# Editing a minibinder against a DinB-like protein

The target, a DinB-like domain-containing protein from unclassified Chloroflexota (possibly a single domain of it): MAAPEIEAFRGRLLRELDRITKTLDGLDEEAVNWKPKSPSANSLLVLATHALGAAEEHVVRQVGGKPITRSRDSEFAATGAATLVGQRAEEVKRRITDTLNGFDPARLGEARESPFGERTVRDWLVHAVAHASEHAGQAELTRDLWRARTSG

The starting design, a 93-residue minibinder: GMTPEEEERVREFEELVEGAVDSDVSDDEVREAVEEFFGEEVSDEEVREFRFAARFVERHADTNLARLLLELAALGELTVAQFIRAGRYMEQM

Structure prediction before any mutation:
């Protein structure tokens, strides 16, 4: 059982990840691999794959200290069918929950390594939520753009 | 990448968004700027919704999502309605 503050982070993070994976619902392979012509754009499949990999990195590895297998380059190269995204999302959410279950809130101030200086456990949890939320917005916009192209 | 001309339109849109959040800029001034930039006619309600959305784009200006919106607008790949909806997604951030 997670303490209230940790449960708030967990609940919000999982909700943001669900926002992302929900954008894939009912879409075929063409739709999930489509992207607008903007240099900053990514397909729904890339966004979902990357958001899940990053969430695992931020929480399972950085907060929990547990090893993960991840290739950021593979996430941004994702293509093809989205058939494994659901299974991957459930596994990532399970690992996040296992990592945070029983996590002592007194440890939220513990230091963790960061490319931009020292980052606390709380900072990593805040970053995880912010990162997932940003990509959820990108995914929702991208699906809206796809729908506008195919409904006209 | 984007051409220098397209990057100039990014800067033009950044200024439009900045103006939309500025309380000293009137709804009529915002409407004229939005209609000129997008090539769309916009209602009074759409102007108010645009201004509301612009606040969140400014609040989250350092994000990849904000950059994506600027690029899409500059490339002519974003409508006023799509910008307004994107602001609602950013409100949740």
């Amino acid at each position: 059982m997670a303490a209230p503050e940790i449960e708030a982070f967990r609940g919000r993070l999982l909700r943001e990840l669900d926002r992302i994976t929900k954008t894939l619902d009912g879409l075929d392979e063409e739709a999930v691999n489509w992207k607008p012509k903007s240099p900053s754009a990514n397909s729904l499949l890339v966004l979902a794959t990357h958001a899940l990999g990053a969430a695992e990195e931020h929480v399972v590895r950085q907060v929990g200290g547990k090893p993960i297998t991840r290739s950021r380059d593979s996430e941004f190269a994702a293509t093809g069918a989205a058939t494994l995204v659901g299974q991957r999302a459930e596994e990532v959410k399970r690992r996040i929950t296992d990592t945070l279950n029983g996590f002592d809130p007194a440890r939220l101030g513990e230091a963790r390594e960061s490319p931009f200086g020292e980052r606390t456990v709380r900072d990593w949890l805040v970053h995880a939520v912010a990162h997932a939320s940003e990509h959820a917005g990108q995914a929702e916009l991208t699906r809206d753009l796809w729908r506008a192209r195919t409904s006209g | 990448g984007m051409t220098p001309e397209e990057e100039e339109r990014v800067r033009e849109f950044e200024e439009l968004v900045e103006g939309a959040v500025d309380s000293d800029v009137s709804d009529d001034e915002v409407r004229e700027a939005v209609e000129e930039f997008f090539g769309e006619e916009v209602s009074d309600e759409e102007v108010r919704e645009f201004r509301f959305a612009a606040r969140f784009v400014e609040r989250h200006a350092d994000t990849n999502l904000a950059r994506l919106l600027l690029e899409l607008a500059a490339l002519g790949e974003l409508t006023v309605a799509q910008f307004i909806r994107a602001g609602r997604y950013m409100e949740q951030m």

The site on the target combined a loop, Pro36 to Ala41, with a helical surface. That surface held nonpolar Leu141 and Leu145 among polar Glu134, Gln138, Glu140 and Asp144, with Arg12 and Arg19 nearby. The binder met it mainly through helices 4 and 5.

All structures and outcomes here were computed, not measured, with each effect taken from a comparison of predicted interface scores. Each mutant was built on and compared with the best design so far, called the reference. Edits always refer to binder residues.

## Asn64Ser

Asn64Ser scored about level with the reference and was not kept. At the start of helix 4, Asn64 hydrogen-bonded through its backbone to the target's Glu134. Serine preserved that bond and added side-chain hydrogen bonds to Glu134 and Gln138. Extra bonds need not bring a gain, perhaps because polar groups must give up bonds to water to form them.

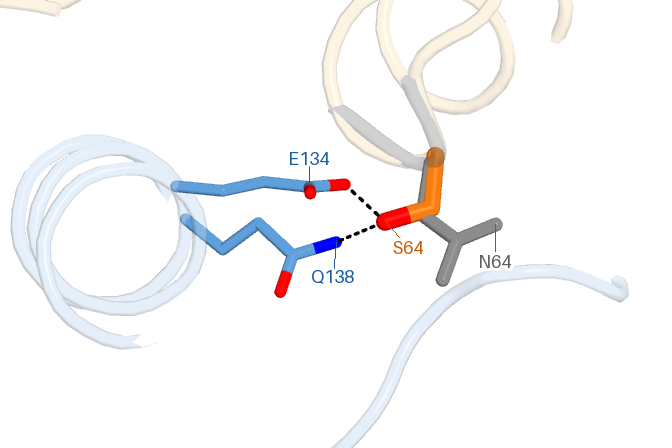
Asn64Ser with Glu134 and Gln138, showing the old side chain in gray, the new one in orange and target residues in blue. Here and below, any dashes link polar atoms that lie close in one sampled model; a bond that most other predictions lack is treated as absent in the text.

## Leu68Gln

The Leu68Gln mutant was expected to be a weaker binder. From helix 4, leucine lay against the target's Ser40, Ala41 and Leu141, bridging the loop and the helical surface. Glutamine kept only Leu141. The binder's Glu71 also lost its hydrogen bond to Ser38, and its Leu72 left Pro36, despite some new packing elsewhere along the loop. A polar amide probably suited this sheltered spot less well than a hydrocarbon.

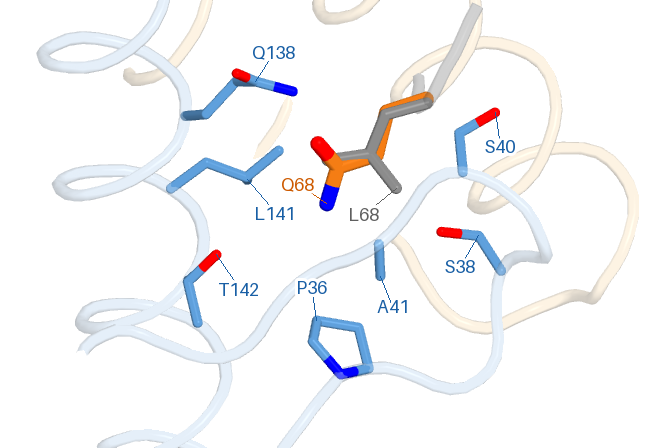
Leu68Gln among target residues including Ser40, Ala41 and Leu141.

## Asn64Leu/Arg67Lys

Asn64Leu/Arg67Lys was inferior by the score. Both positions were in helix 4. Leu64 retained the backbone bond to the target's Glu134, and Lys67 only grazed its Ser40, as arginine had. Leucine may have been a poor match for the polar surroundings, but the unchanged contacts explained neither the decline nor which edit caused it.

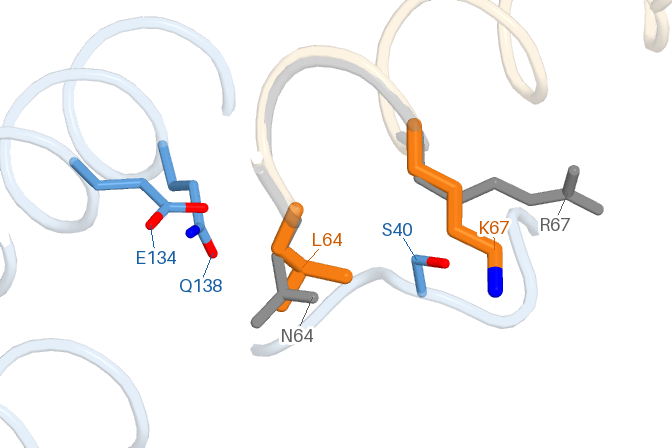
Asn64Leu/Arg67Lys with the target's Ser40, Glu134 and Gln138.

## Tyr89Phe

With Tyr89Phe, the design was expected to be a much weaker binder. In helix 5, tyrosine rested on the target's Glu140, Leu141 and Asp144 and hydrogen-bonded to Asp144. Phenylalanine, which lacks the hydroxyl, stayed on Glu140 and Leu141 but lost Asp144 entirely. The binder's Arg85 gained packing on Asp144, while its Leu72 left Ser38. A plausible reading was that a wholly nonpolar ring sat badly beside acidic side chains.

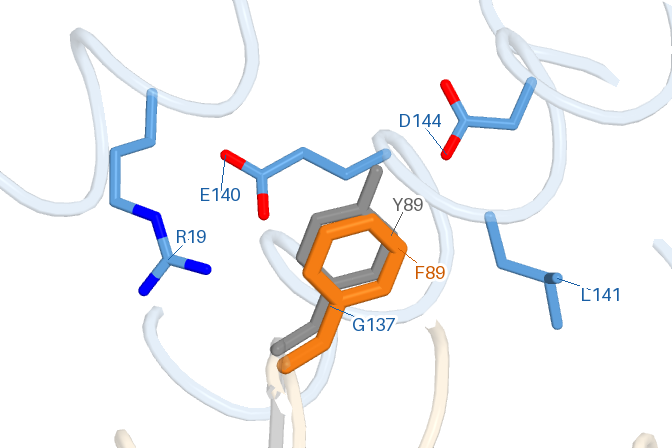
Tyr89Phe with target residues including Glu140, Leu141 and Asp144.

## Thr63Phe

Thr63Phe proved far inferior by the score. Threonine, in the loop before helix 4, had nestled against the target's Glu134. The mutant could not be placed on the target with confidence, so its new contacts were unknown. A large ring may not have fitted where a small polar residue had been.

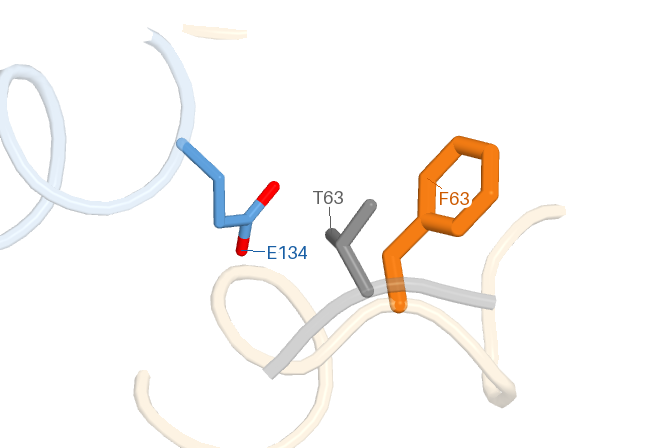
Thr63Phe beside the target's Glu134.

## Leu78Ile

Leu78Ile, too, gave a design expected to bind much more weakly. Leu78, in the loop between helices 4 and 5, only brushed the target's Leu141, and the isoleucine version yielded no reliable binding arrangement. So faint a contact could not account for the drop. Moving the side-chain branch closer to the backbone may have disturbed the binder's own packing.

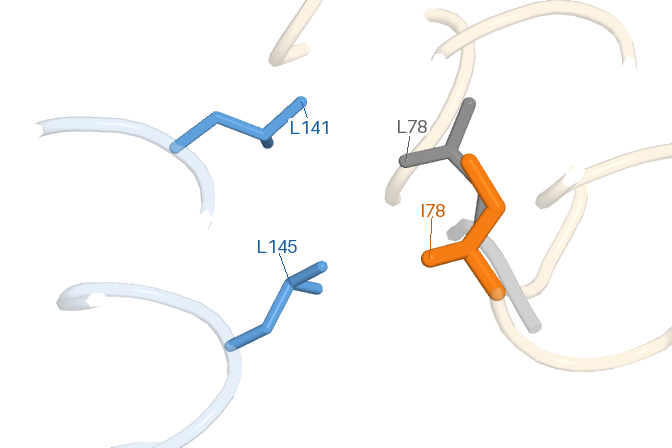
Leu78Ile near the target's Leu141 and Leu145.

## Tyr89Asn

Tyr89Asn was expected to be a stronger binder, and it became the reference. Asparagine gave up all of tyrosine's packing on the target, along with its hydrogen bond to Asp144, and bonded to Glu140 instead.

This refined the lesson of Tyr89Phe. Neither the ring nor the bond to Asp144 was essential, since asparagine did better without them. What fitted all three residues was a preference for a polar group facing this acidic patch.

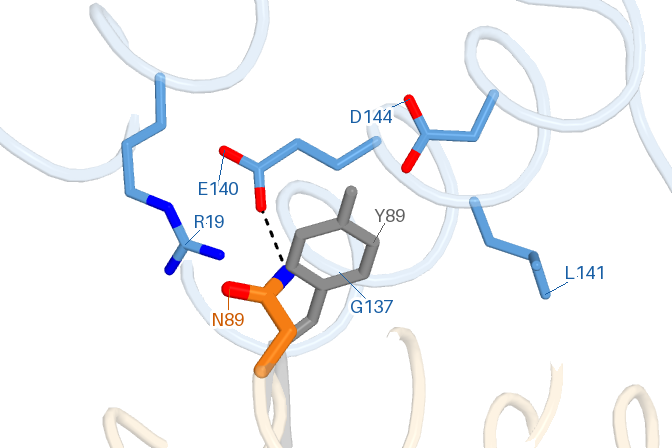
Tyr89Asn with target residues including Glu140, Leu141 and Asp144.

## Met93Gln

Against the new reference, Met93Gln was far inferior by the score. The binder's C-terminal methionine had lain across the target's Ser133 and Glu134. Glutamine left both and made a backbone hydrogen bond to Arg12. Meanwhile, the binder's Gln92 lost Arg12 and Arg19, and its Asn89 lost Glu140. Methionine's flexible, nonpolar side chain may have held this whole end of the binder in position.

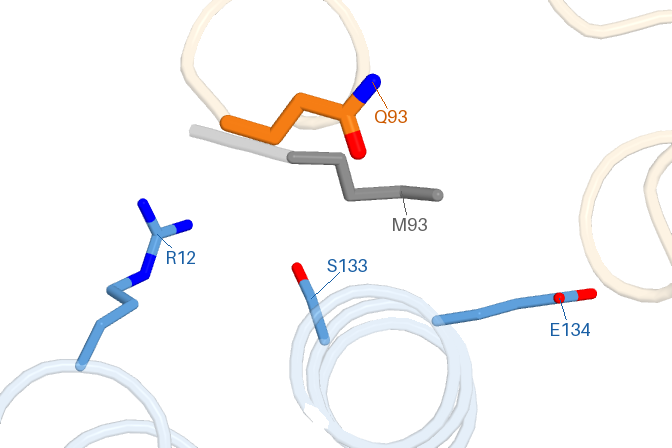
Met93Gln with the target's Arg12, Ser133 and Glu134.

## Thr63Val/Asn64Gly

A much weaker binder was predicted for Thr63Val/Asn64Gly. At the entry to helix 4, both residues kept their contacts with the target's Glu134. The changes lay farther off: the binder's Leu68, Leu72 and Leu78 found new packing, but Leu69 left the target's Leu141, Leu75 left Ser38, and Asn89 lost Glu140. Removing threonine's hydroxyl or introducing a flexible glycine could have loosened the start of the helix, though the effects could not be separated.

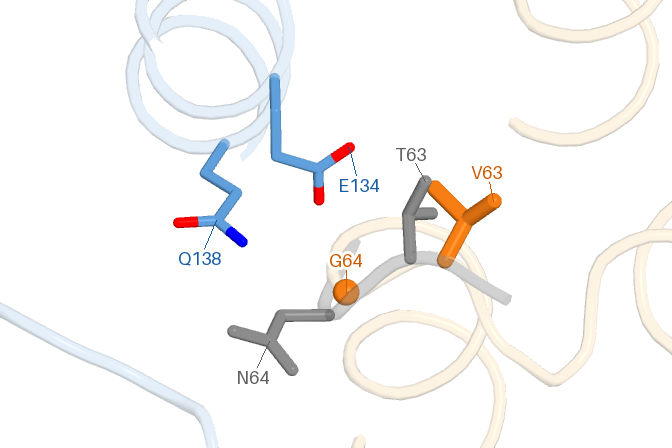
Thr63Val/Asn64Gly with the target's Glu134 and Gln138.

## Glu71Asp/Leu72Ala

Shortening two helix 4 side chains in Glu71Asp/Leu72Ala left the design far inferior by the score. Glu71 had hydrogen-bonded to the target's Ser38 and to both the side chain and backbone of Ser40, while lying against Pro39. Aspartate reached only Ser38. Position 72 exchanged the target's Pro36 for Leu145, and other contacts shifted, including a new salt bridge from the binder's Glu6 to Lys37. Lost reach toward the loop was a likely cause, but either edit could have been responsible.

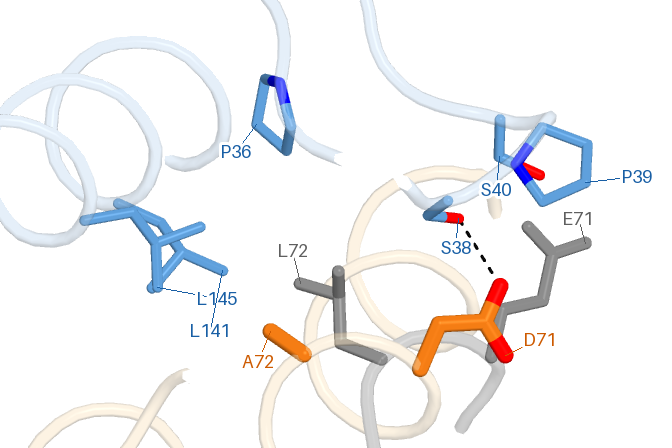
Glu71Asp/Leu72Ala with target residues including Pro36, Ser38, Pro39, Ser40 and Leu145.

## Arg67Leu/Glu71Gln

The Arg67Leu/Glu71Gln mutant was expected to be a weaker binder. Gln71 reproduced all of glutamate's contacts with the target's Ser38, Pro39 and Ser40, and Leu67 remained marginal to Ser40. The contacts therefore offered no explanation. A neutral amide may have accepted hydrogen bonds less well than a carboxylate, or the loss of Arg67 may have mattered.

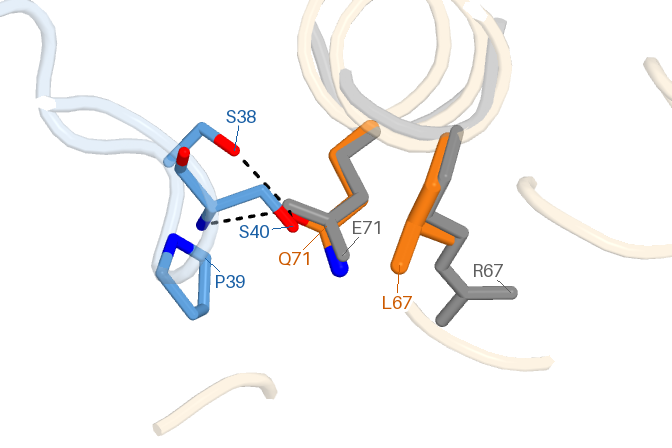
Arg67Leu/Glu71Gln with the target's Ser38, Pro39 and Ser40.

## Met93Tyr

Met93Tyr came out far inferior by the score. The terminal tyrosine kept methionine's contact with the target's Ser133 but not with Glu134, and the binder's Gln92 came away from Arg19. Glutamine at position 93 had lost the same Glu134 and Arg19 contacts, suggesting that neither a polar amide nor a rigid ring could fit as methionine did.

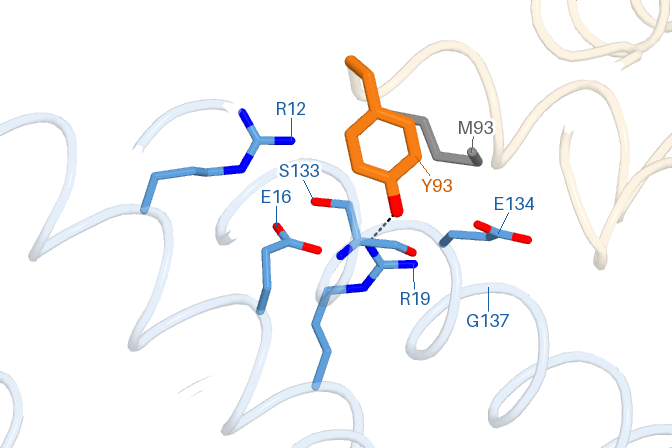
Met93Tyr among target residues including Arg19, Ser133 and Glu134.

## Leu68Ile/Gln92Arg

Leu68Ile/Gln92Arg was superior by the score and became the reference, with Asn89 carried along. In helix 4, Ile68 stayed nonpolar and kept the target's Ser40 and Ala41, trading Leu141 for Gln138. In helix 5, Arg92 kept the backbone bond to the target's Arg12 and formed a salt bridge with Glu140, although its charge now lay close to the like charge of Arg19.

Elsewhere, the binder's Asn64 gained a bond to the Ser40 backbone, and Glu71 and Glu77 gained packing on Ser38 and Lys37. Leu72 left Pro36, Leu75 left Ser38, and Asn89 gave up Glu140. The salt bridge may have outweighed the repulsion, but neither edit was tested alone, so the gain belonged to the pair.

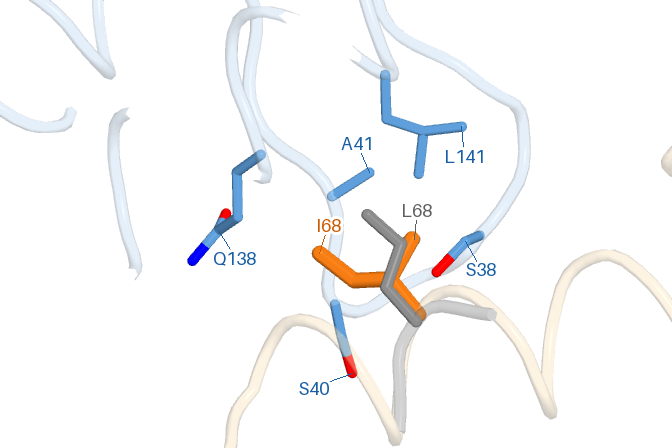
Leu68Ile with target residues including Ser40, Ala41, Gln138 and Leu141.

## Asn64Arg/Gln82Phe

Asn64Arg/Gln82Phe was expected to be a much weaker binder. Arg64 retained the bonds to the target's Ser40 and Glu134 and added packing on Gln138. In helix 5, Gln82 had touched Leu145, whereas phenylalanine spread over Leu141, Asp144, Leu145 and Ala148. The binder's Arg85 lost its packing on Asp144. The ring may have crowded that arginine, though Arg64 could not be excluded as the cause. Broader contact did not mean a better score.

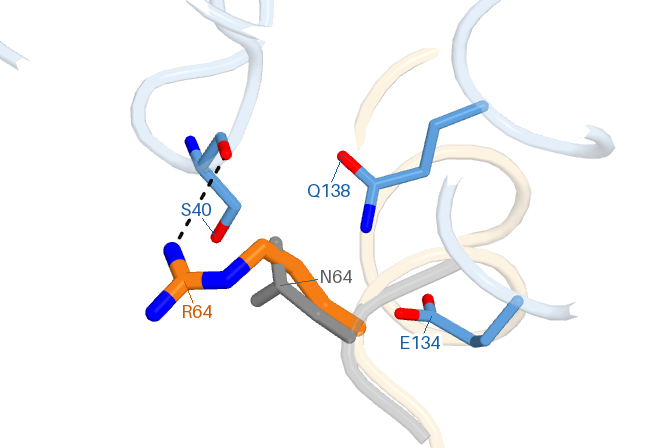
Asn64Arg with the target's Ser40, Glu134 and Gln138.

## Glu71Asp/Arg92Lys

Glu71Asp/Arg92Lys preserved both charges yet was far inferior by the score. Glu71 had gripped the target's Ser38 and Ser40, and Arg92 had paired with its Glu140. No trustworthy model of the complex emerged to show what replaced these contacts. Both replacements were shorter, so reach may have mattered, but aspartate had again been tested only alongside another edit.

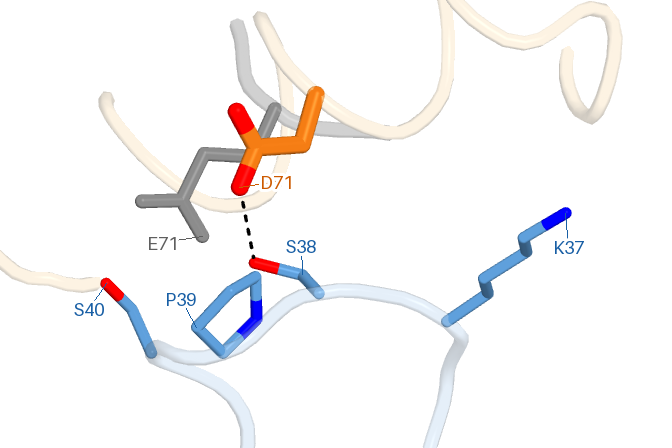
Glu71Asp with the target's Lys37, Ser38, Pro39 and Ser40.

## Gly1Val/Glu71His

The prediction for Gly1Val/Glu71His was a much weaker binder. The N-terminal glycine had scarcely reached the target's Pro39, whereas Glu71 was closely engaged with Ser38, Pro39 and Ser40. The mutant's placement was too uncertain to interpret. Histidine was the likelier cause, since its ring could hardly mimic a carboxylate, but a contribution from valine remained possible.

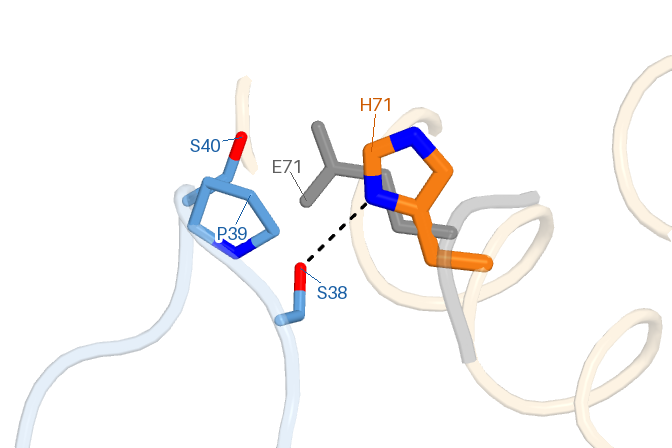
Glu71His with the target's Ser38, Pro39 and Ser40.

## Leu69Met

Leu69Met made no clear difference to the score, so the reference stood. In helix 4, leucine had packed against the target's Leu141, which methionine only skimmed. Close packing from this position was apparently dispensable, at least with another nonpolar residue in place.

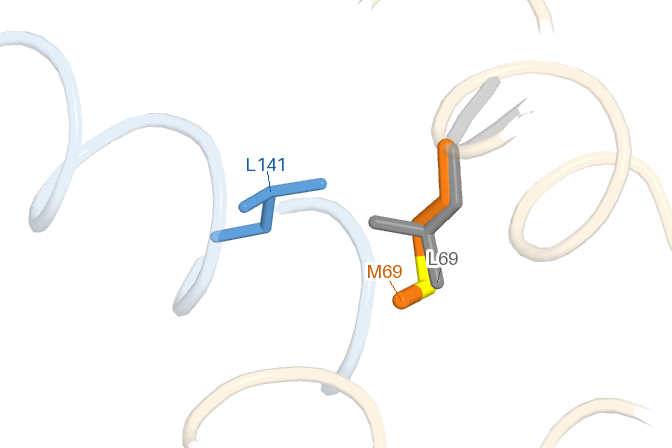
Leu69Met beside the target's Leu141.

## The final design

The best design carried Leu68Ile/Tyr89Asn/Gln92Arg. It was far superior to the start by the score, and its interface was predicted with confidence.

Its sequence: GMTPEEEERVREFEELVEGAVDSDVSDDEVREAVEEFFGEEVSDEEVREFRFAARFVERHADTNLARILLELAALGELTVAQFIRAGRNMERM

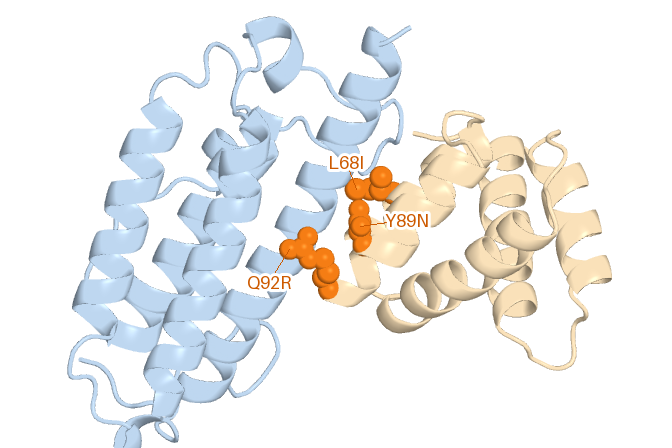
The final complex, with the target in pale blue, the binder in pale orange and the side chains that differ from the start as orange spheres.

## What this target wants from a binder

At the target's loop, the predictions favored glutamate at binder position 71, bonded to Ser38 and Ser40, and a branched nonpolar residue at 68 against Ser40 and Ala41. Every mutant that replaced Glu71 scored lower, although each carried a second edit. At the start of helix 4, they favored threonine at 63 and asparagine or serine at 64, with the backbones of 64 and 65 bonded to the target's Glu134. Binder Leu65 and Leu69 covered the target's Leu141, and methionine was tolerated at 69.

Along the target's acidic patch, the best model paired binder Arg85 with Asp144 and binder Arg92 with Glu140, the latter supported only in combination with Ile68. Small, polar asparagine was preferred at 89, even though it made no direct contact in the final model, and methionine was preferred at 93, against Glu134.

The predictions argued against glutamine at 68, phenylalanine at 63 or 89, glutamine or tyrosine at 93, and isoleucine at 78. They also discouraged treating conservative edits as safe or added contacts as proof of progress.